# Designing a minibinder against a bacterial SET domain methyltransferase

The target is a bacterial SET domain-containing protein-lysine N-methyltransferase.

Target sequence: MSEASQQPMGQRFYPDTIPPFEYEPTRDRFSIPADPRFGEGVVSLVPFSKGDIVFAFTGFFSAQVTQFSLQVRKDLHLHDPYFYGKILHSCQPNTRVYPGKRQFIAVRSIEPGQYVTMDYAQTEDFLFRTFECGCGSRRCRGFVTGKKQRNPAAKQPILHPGYIPLPAVIGESMRTG

Starting binder sequence: MRIPIFELKIRRYRKDEDLPDEDLEEIVKVLKSDPNVLVHLYKQYNDDDEEYIYARFYRPDEE

Predicted structure:
Amino acid sequence: MSEASQQPMGQRFYPDTIPPFEYEPTRDRFSIPADPRFGEGVVSLVPFSKGDIVFAFTGFFSAQVTQFSLQVRKDLHLHDPYFYGKILHSCQPNTRVYPGKRQFIAVRSIEPGQYVTMDYAQTEDFLFRTFECGCGSRRCRGFVTGKKQRNPAAKQPILHPGYIPLPAVIGESMRTG
Amino acid sequence: MRIPIFELKIRRYRKDEDLPDEDLEEIVKVLKSDPNVLVHLYKQYNDDDEEYIYARFYRPDEE
């Protein structure tokens, strides 16, 4: 009987049908609270220093942008309704994503209780929804779009990513006949 | 996506390798032929304690 090189501590965010992997997020290190104004976001329960691997991730490749997808390359997206699809945007984020290695790396210290954030425009040509940003950073861009999504007429209320519970998504997509 | 459509053993995993371009191109070909398909790539040990990359294919819509 062999163990993976590193077993995750605490309860997993990914379902049991996905084999465990190194640096995957666990509930002793992160939580996903729901905020009435912004919906779900990922909060760190442990500290990180600049350069740390915050977490590694997985997902489902898709031709389509979804509410929970991360662009890997032109017209190829990685859909994760379990964890990183719920990471909030910041114009001055505390992480940078490396899709090829499927890791988020801290670009500044992250304290327990802080949201884990990324800049959606780092990776996304087109966002599922464009939005007015409420990140509060000094260099906030005000309105956030994908890199190729520069339509100033598309003023919308602030819409943070909602989440679609995995059982509901699977049930709706996999109805028994 | 509770039940996958099918699964393939792709190739032996090589340590420290990023997602290789040839595997991405095959995924892109599948997704172009049927954009409703989702693909999960993952590593798992085979019977010889060698890690392999597997592709698991899903059709998420019943509609």

All structures and binding outcomes here are computed predictions, and none has been measured in an experiment.

## The helix and the second strand

The first mutant is E25D/K43P, and predicted affinity rises. The starting binder has no reliable placement on the target, whereas this one does. D25, on the binder's helix, forms a salt bridge with target R73. P43, on its second strand, rests against target I18, F21 and T58, a mostly nonpolar patch that plausibly suits a compact ring better than a charged lysine. Neither replacement can be credited separately, and both enter the working design.

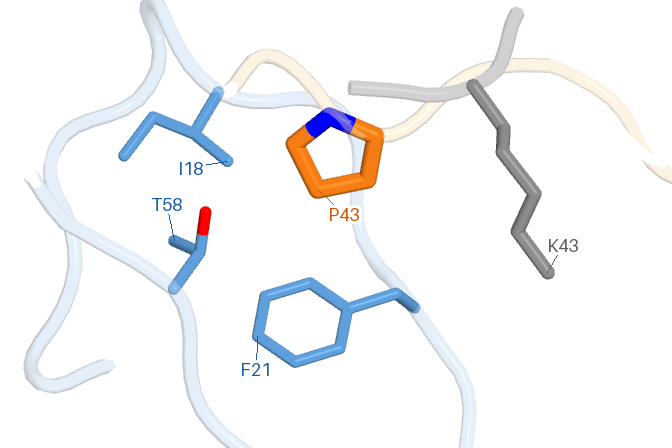
K43P beside target I18, F21 and T58, with the old side chain in gray, the new one in orange and target residues in blue. The close-ups each come from a single predicted structure, whose polar contacts are dashed; some don't hold up in repeat predictions, and the text doesn't count them.

## The loop leading into the helix

E17Y is predicted to be tolerated, with no clear change in binding. The binder's glutamate only grazes target G100, K101 and R102, and the tyrosine likewise brushes G100 and R102. Binder P43 also loses touch with target T58. Position 17 seems too peripheral for an aromatic ring to help, and E17 stays.

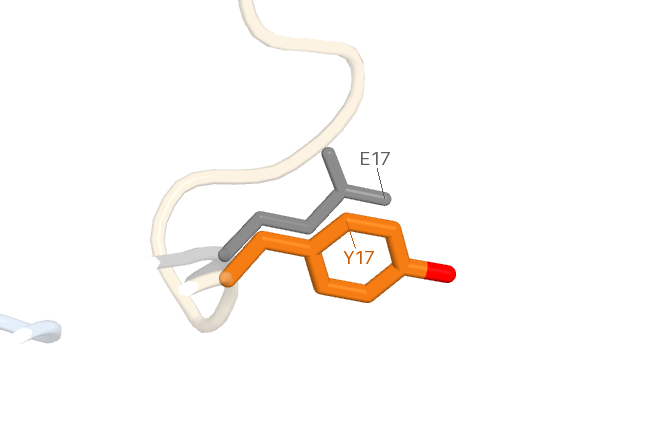
E17Y, with no target residue near enough to be drawn.

With L19R/L41E, predicted affinity falls sharply, and the binder has no dependable pose. In the working design, L19 leans on target R102. Binder L41 makes backbone hydrogen bonds to target T58 and G59 while its side chain lies against F61 and L78. Arginine at 19 could be repelled by R102, and glutamate at 41 would put a charge on a hydrophobic surface. Either could explain the loss, and neither is kept.

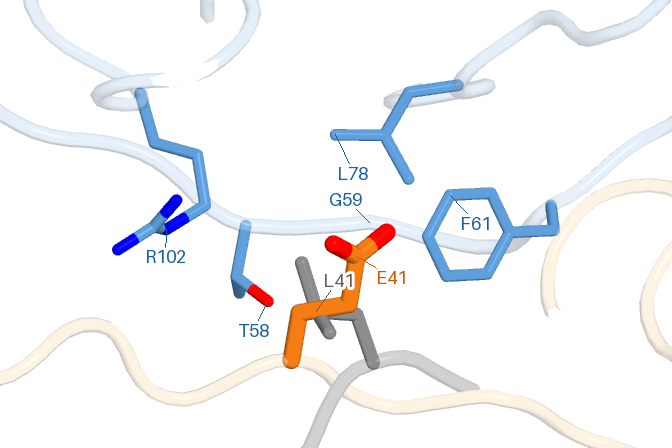
L41E, laid onto the earlier design's pose, with target T58, G59, F61, L78 and R102.

D18F is predicted to strengthen binding. The binder's aspartate sat against target G100 and paired with K101, while the phenylalanine reaches target F61, V72 and P99. Elsewhere, binder K15 loses its salt bridge to target E22, and binder V28 leaves target D75. Burying a ring among nonpolar groups probably repays these losses, since exposed salt bridges compete with water and often contribute little. F18 joins the working design.

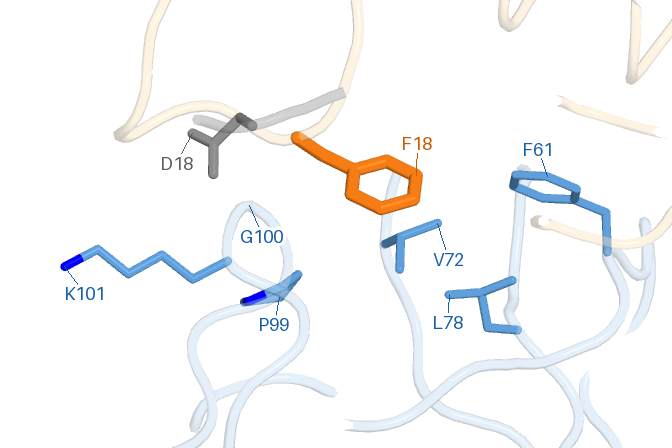
D18F among target F61, V72, L78, P99, G100 and K101.

Predicted affinity is lower for D21E. Binder D21, at the start of the helix, holds target R73 through a salt bridge and a backbone hydrogen bond. Glutamate preserves the salt bridge but loses the hydrogen bond. Its extra methylene probably disturbs the close fit, so matching the charge is not enough. D21 remains.

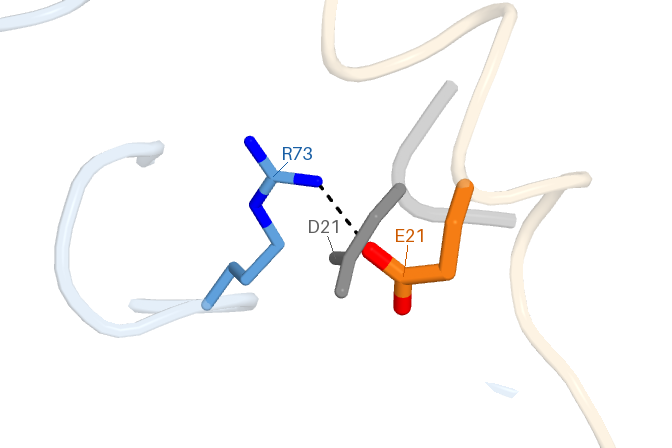
D21E next to target R73.

The pair L19I/D21E is predicted to be severely damaging. Binder E21 again retains only the salt bridge to target R73, and I19 skims target F61 and R102, where leucine skimmed F61. The whole binder shifts, moving its F18 from target F61, V72 and P99 to G100, while its K15 and V28 recover their contacts with target E22 and D75. The loss exceeds that of D21E alone, suggesting that L19I adds a cost here. Both are discarded.

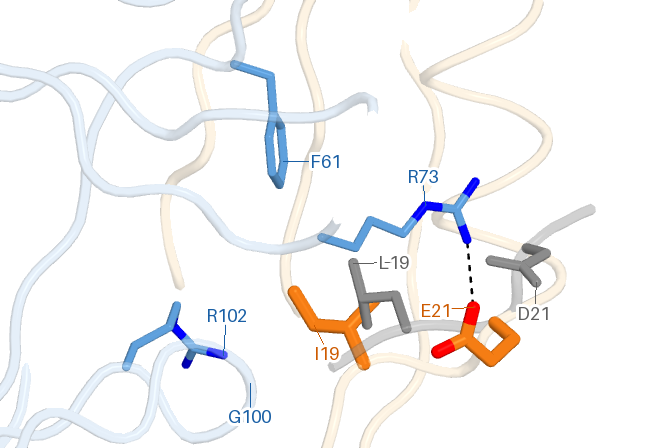
L19I/D21E with target F61, R73, G100 and R102.

## Around target F61 and L76

V39L/D61S is predicted to weaken binding greatly. Like the valine, binder L39 pairs its backbone with target F61 and lies against that ring. Binder position 61 has no lasting target contact as either aspartate or serine. The visible loss is between binder F18 and target P99, which hardly explains so large a drop. Valine's greater preference for strands may matter, but the replacements are not separated, and neither goes forward.

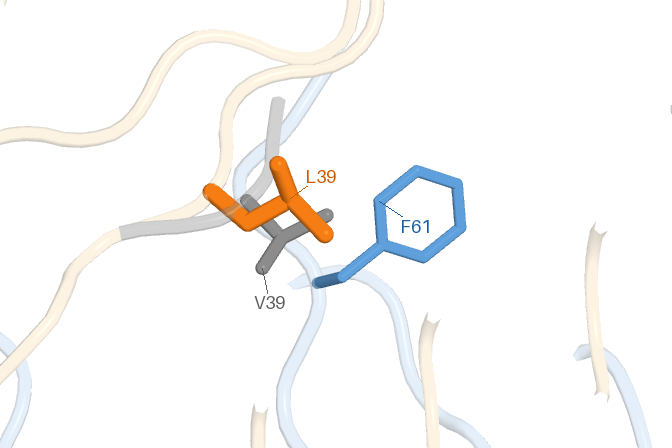
V39L against target F61.

For L19I/I27A, predicted affinity drops steeply and no trustworthy pose remains. Binder L19 had only a glancing contact with target F61, but I27 presses on that ring from the helix. Alanine is too short to fill the same space and would probably leave a gap, although L19I may share the blame. The working design is unchanged.

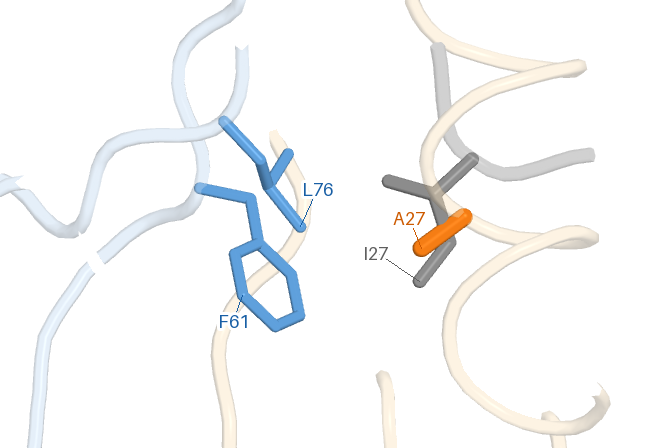
I27A near target F61 and L76.

On its own, L19I is predicted to destabilize the complex. The binder's isoleucine lightly touches target G100 and R102 as well as F61, and these faint contacts do not explain the decline. The loss is smaller than with L19I/I27A, which suggests that shortening I27 carries its own penalty. The working design retains L19.

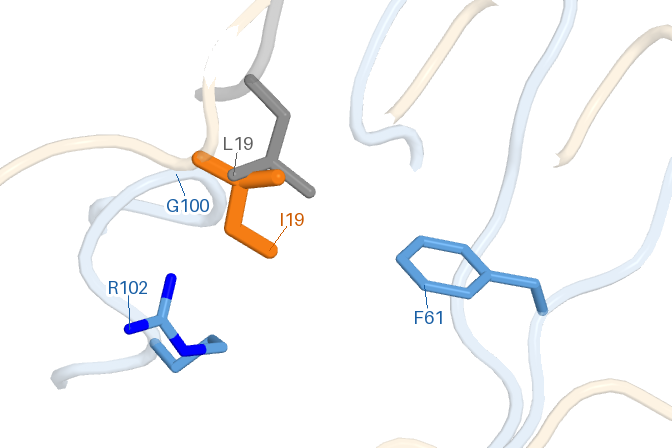
L19I with target F61, G100 and R102.

Predicted affinity also falls with V28L. Binder V28 rests on target L76, and leucine keeps that contact while extending to target A63. Touching more of the target evidently need not help. The longer side chain may fit less comfortably between helix and target, though the contacts do not establish this. V28 stays.

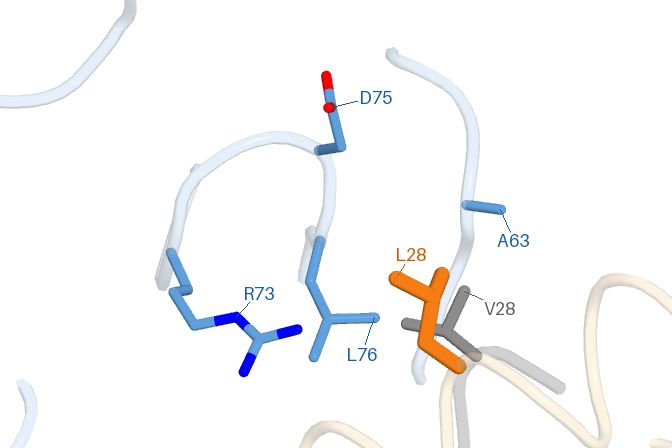
V28L beside target A63, R73, D75 and L76.

F18D/V28L, which restores the original residue at 18, is predicted to weaken binding. The binder shifts, and its D18 returns to target G100 and K101, giving up F61, V72 and P99. Binder L28 meets target A63, D75 and L76. Binder K15 regains target E22, and binder E17 makes a backbone hydrogen bond to target R102. These added polar contacts do not rescue the mutant. Because V28L is unfavorable by itself, the cost of removing F18 is unclear, and neither replacement is adopted.

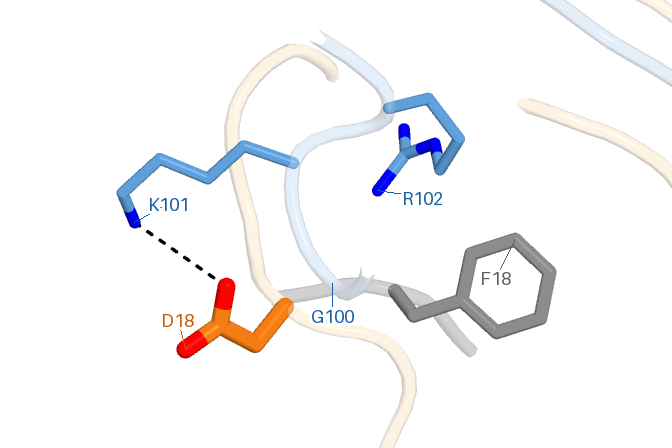
F18D, with the old binder laid onto the new pose, near target G100, K101 and R102.

## Along the second strand

P35W/Y45E is predicted to destabilize the complex severely, leaving the binder without a credible placement. Neither binder P35, in the loop before the strand, nor Y45, on the strand, has a persistent target contact in the working design, so lost contacts offer no explanation. The proline may shape the loop, or the tyrosine may support the binder's fold. Both original residues are retained.

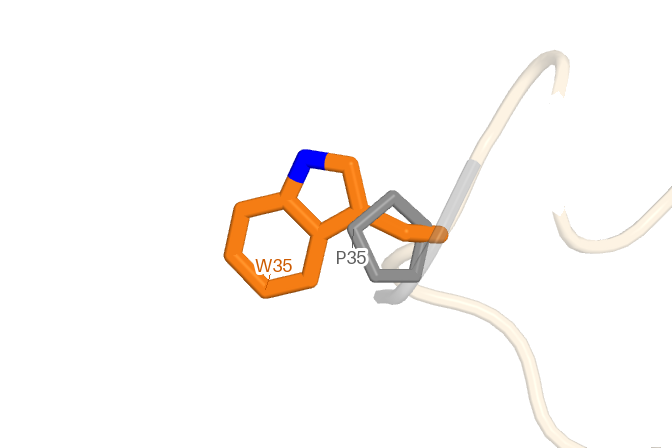
P35W, laid onto the earlier design's pose, with no target residue close enough to draw.

Predicted affinity is lower with L38I/D61N. Binder L38 spans target F60, P167 and I170, whereas isoleucine, which branches closer to the backbone, reaches only F60. Binder position 61 again stays clear of the target. Reduced hydrophobic coverage is the likelier cause, though D61N cannot be excluded, and the mutant is set aside.

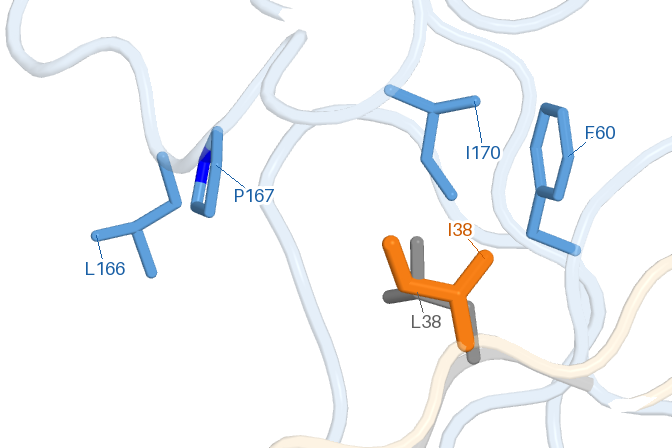
L38I with target F60, L166, P167 and I170.

L38F/L41I is predicted to be highly damaging, and the pose becomes uncertain. Binder L38 had covered target F60, P167 and I170. Binder L41 had lain against target F61, L78 and R102, with its backbone bonded to T58 and G59. Both replacements remain hydrophobic, so shape is the probable problem: a rigid ring at 38 or an early branch at 41 could disturb the strand pairing. The leucines stay.

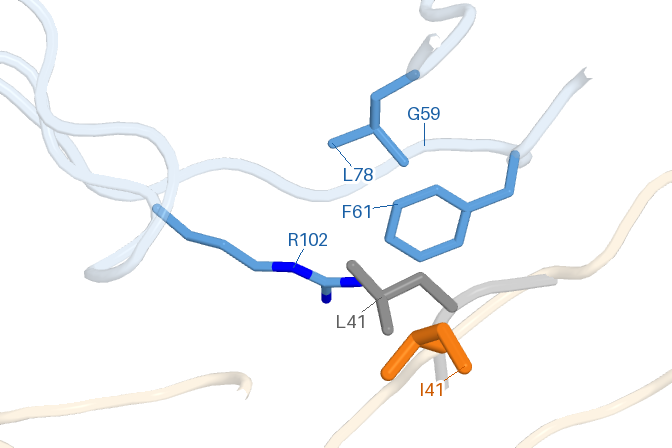
L41I with target G59, F61, L78 and R102.

P43V/D61T leaves predicted affinity about level. Binder P43 touches target I18 and F21, while valine keeps F21 and exchanges I18 for R102. Binder Y45 now also meets target F21 and hydrogen bonds to the backbone of E22. Binder T61 makes no regular contact. Position 43 appears to accept another small nonpolar residue, but with no clear gain the working design keeps P43 and D61.

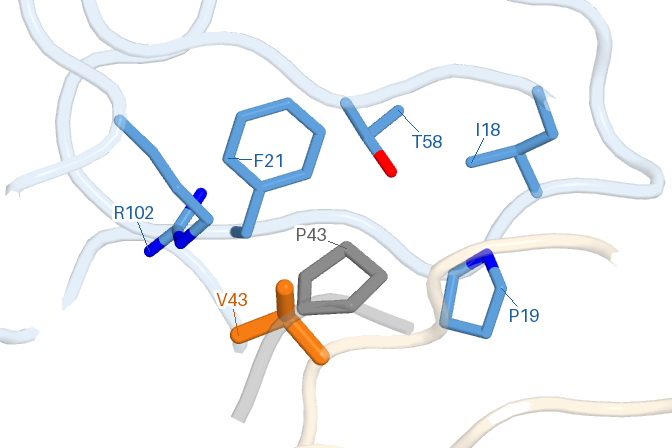
P43V among target I18, P19, F21, T58 and R102.

## The strand's end, the loop and the helix's end

L19I/Q44N is predicted to be advantageous. Binder I19 only grazes target F61, as leucine did, and N44 just reaches target P19, where glutamine had no stable contact. The binder shifts so that its K15 forms a salt bridge with target E22 and a backbone hydrogen bond to R102. Its F18 moves from target F61, V72 and P99 onto G100.

Since L19I alone is unfavorable, Q44N makes the difference in this background, although it is never tested with L19. The contacts do not fully explain why, because L19I/D21E produces a similar rearrangement with the opposite outcome. Both replacements enter the working design.

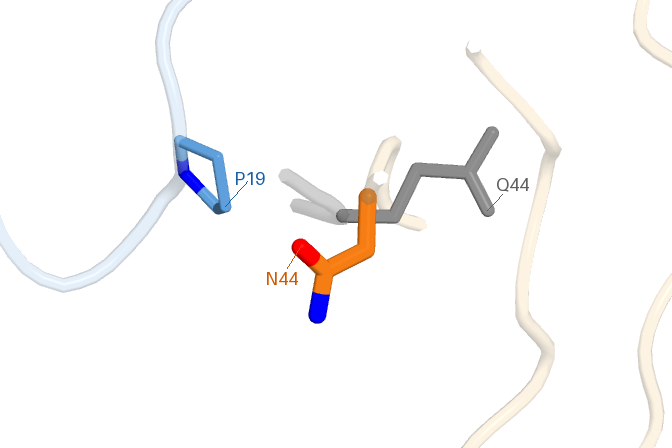
Q44N, with the old binder laid onto the new pose, near target P19.

With L31Y/K32N, predicted affinity falls a long way, and the model cannot place the binder reliably. Binder L31 had nestled against target F61, S62 and A63, with binder K32 also resting on A63. Tyrosine may be too bulky for that space, while asparagine lacks lysine's long aliphatic stem and is less suited to helices. Their effects cannot be told apart, and neither is carried forward.

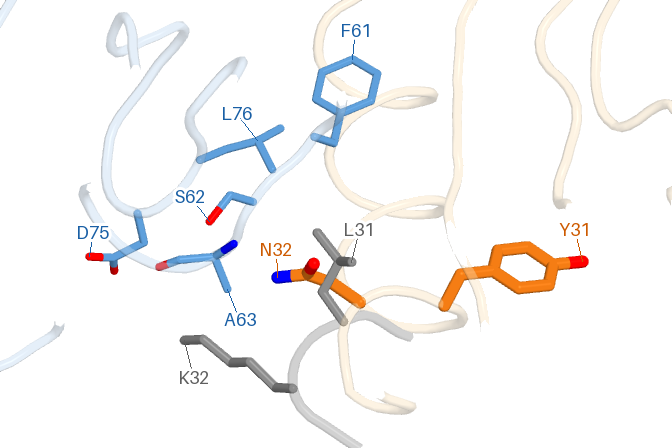
L31Y/K32N, laid onto the earlier design's pose, with target F61, S62, A63, D75 and L76.

## What the target wants from a binder

The best design carries D18F/L19I/E25D/K43P/Q44N. Its predicted affinity is far higher than the starting binder's, and its interface is modelled with confidence.

Final binder sequence: MRIPIFELKIRRYRKDEFIPDEDLDEIVKVLKSDPNVLVHLYPNYNDDDEEYIYARFYRPDEE

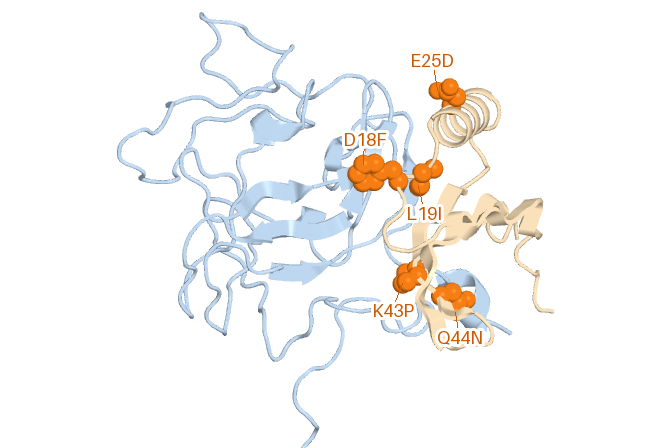
The final complex, with the target in pale blue, the binder in pale orange and side chains that differ from the start as orange spheres.

The predictions favor a binder strand whose backbone, at V39, L41 and Y42, hydrogen bonds to the target stretch from T58 to F61. Its side chains should be nonpolar and closely fitted: leucine at 38 against target F60, valine at 39 against F61, and leucine at 41 against F61, L78 and R102. A compact proline or valine suits position 43, beside target F21.

On the helix, they favor aliphatic residues at binder positions 24, 27, 28 and 31, which together cover target F61, A63 and L76. Target R73 is well served by aspartates, with binder D25 forming the final salt bridge and aspartate preferred to glutamate at 21. In the loop, phenylalanine is favored at 18, although its partners vary with the pose, and binder K15 complements target E22. Isoleucine at 19 is favored only in the company of N44.

The predictions argue against lengthening binder D21 or V28. With less certainty, because those replacements come in pairs, they also argue against shrinking I27, enlarging L31, putting charge at 19 or 41, reshaping the side chains at 38, 39 and 41, or replacing P35 and Y45 together. Across this interface, they favor a precise fit over extra contacts.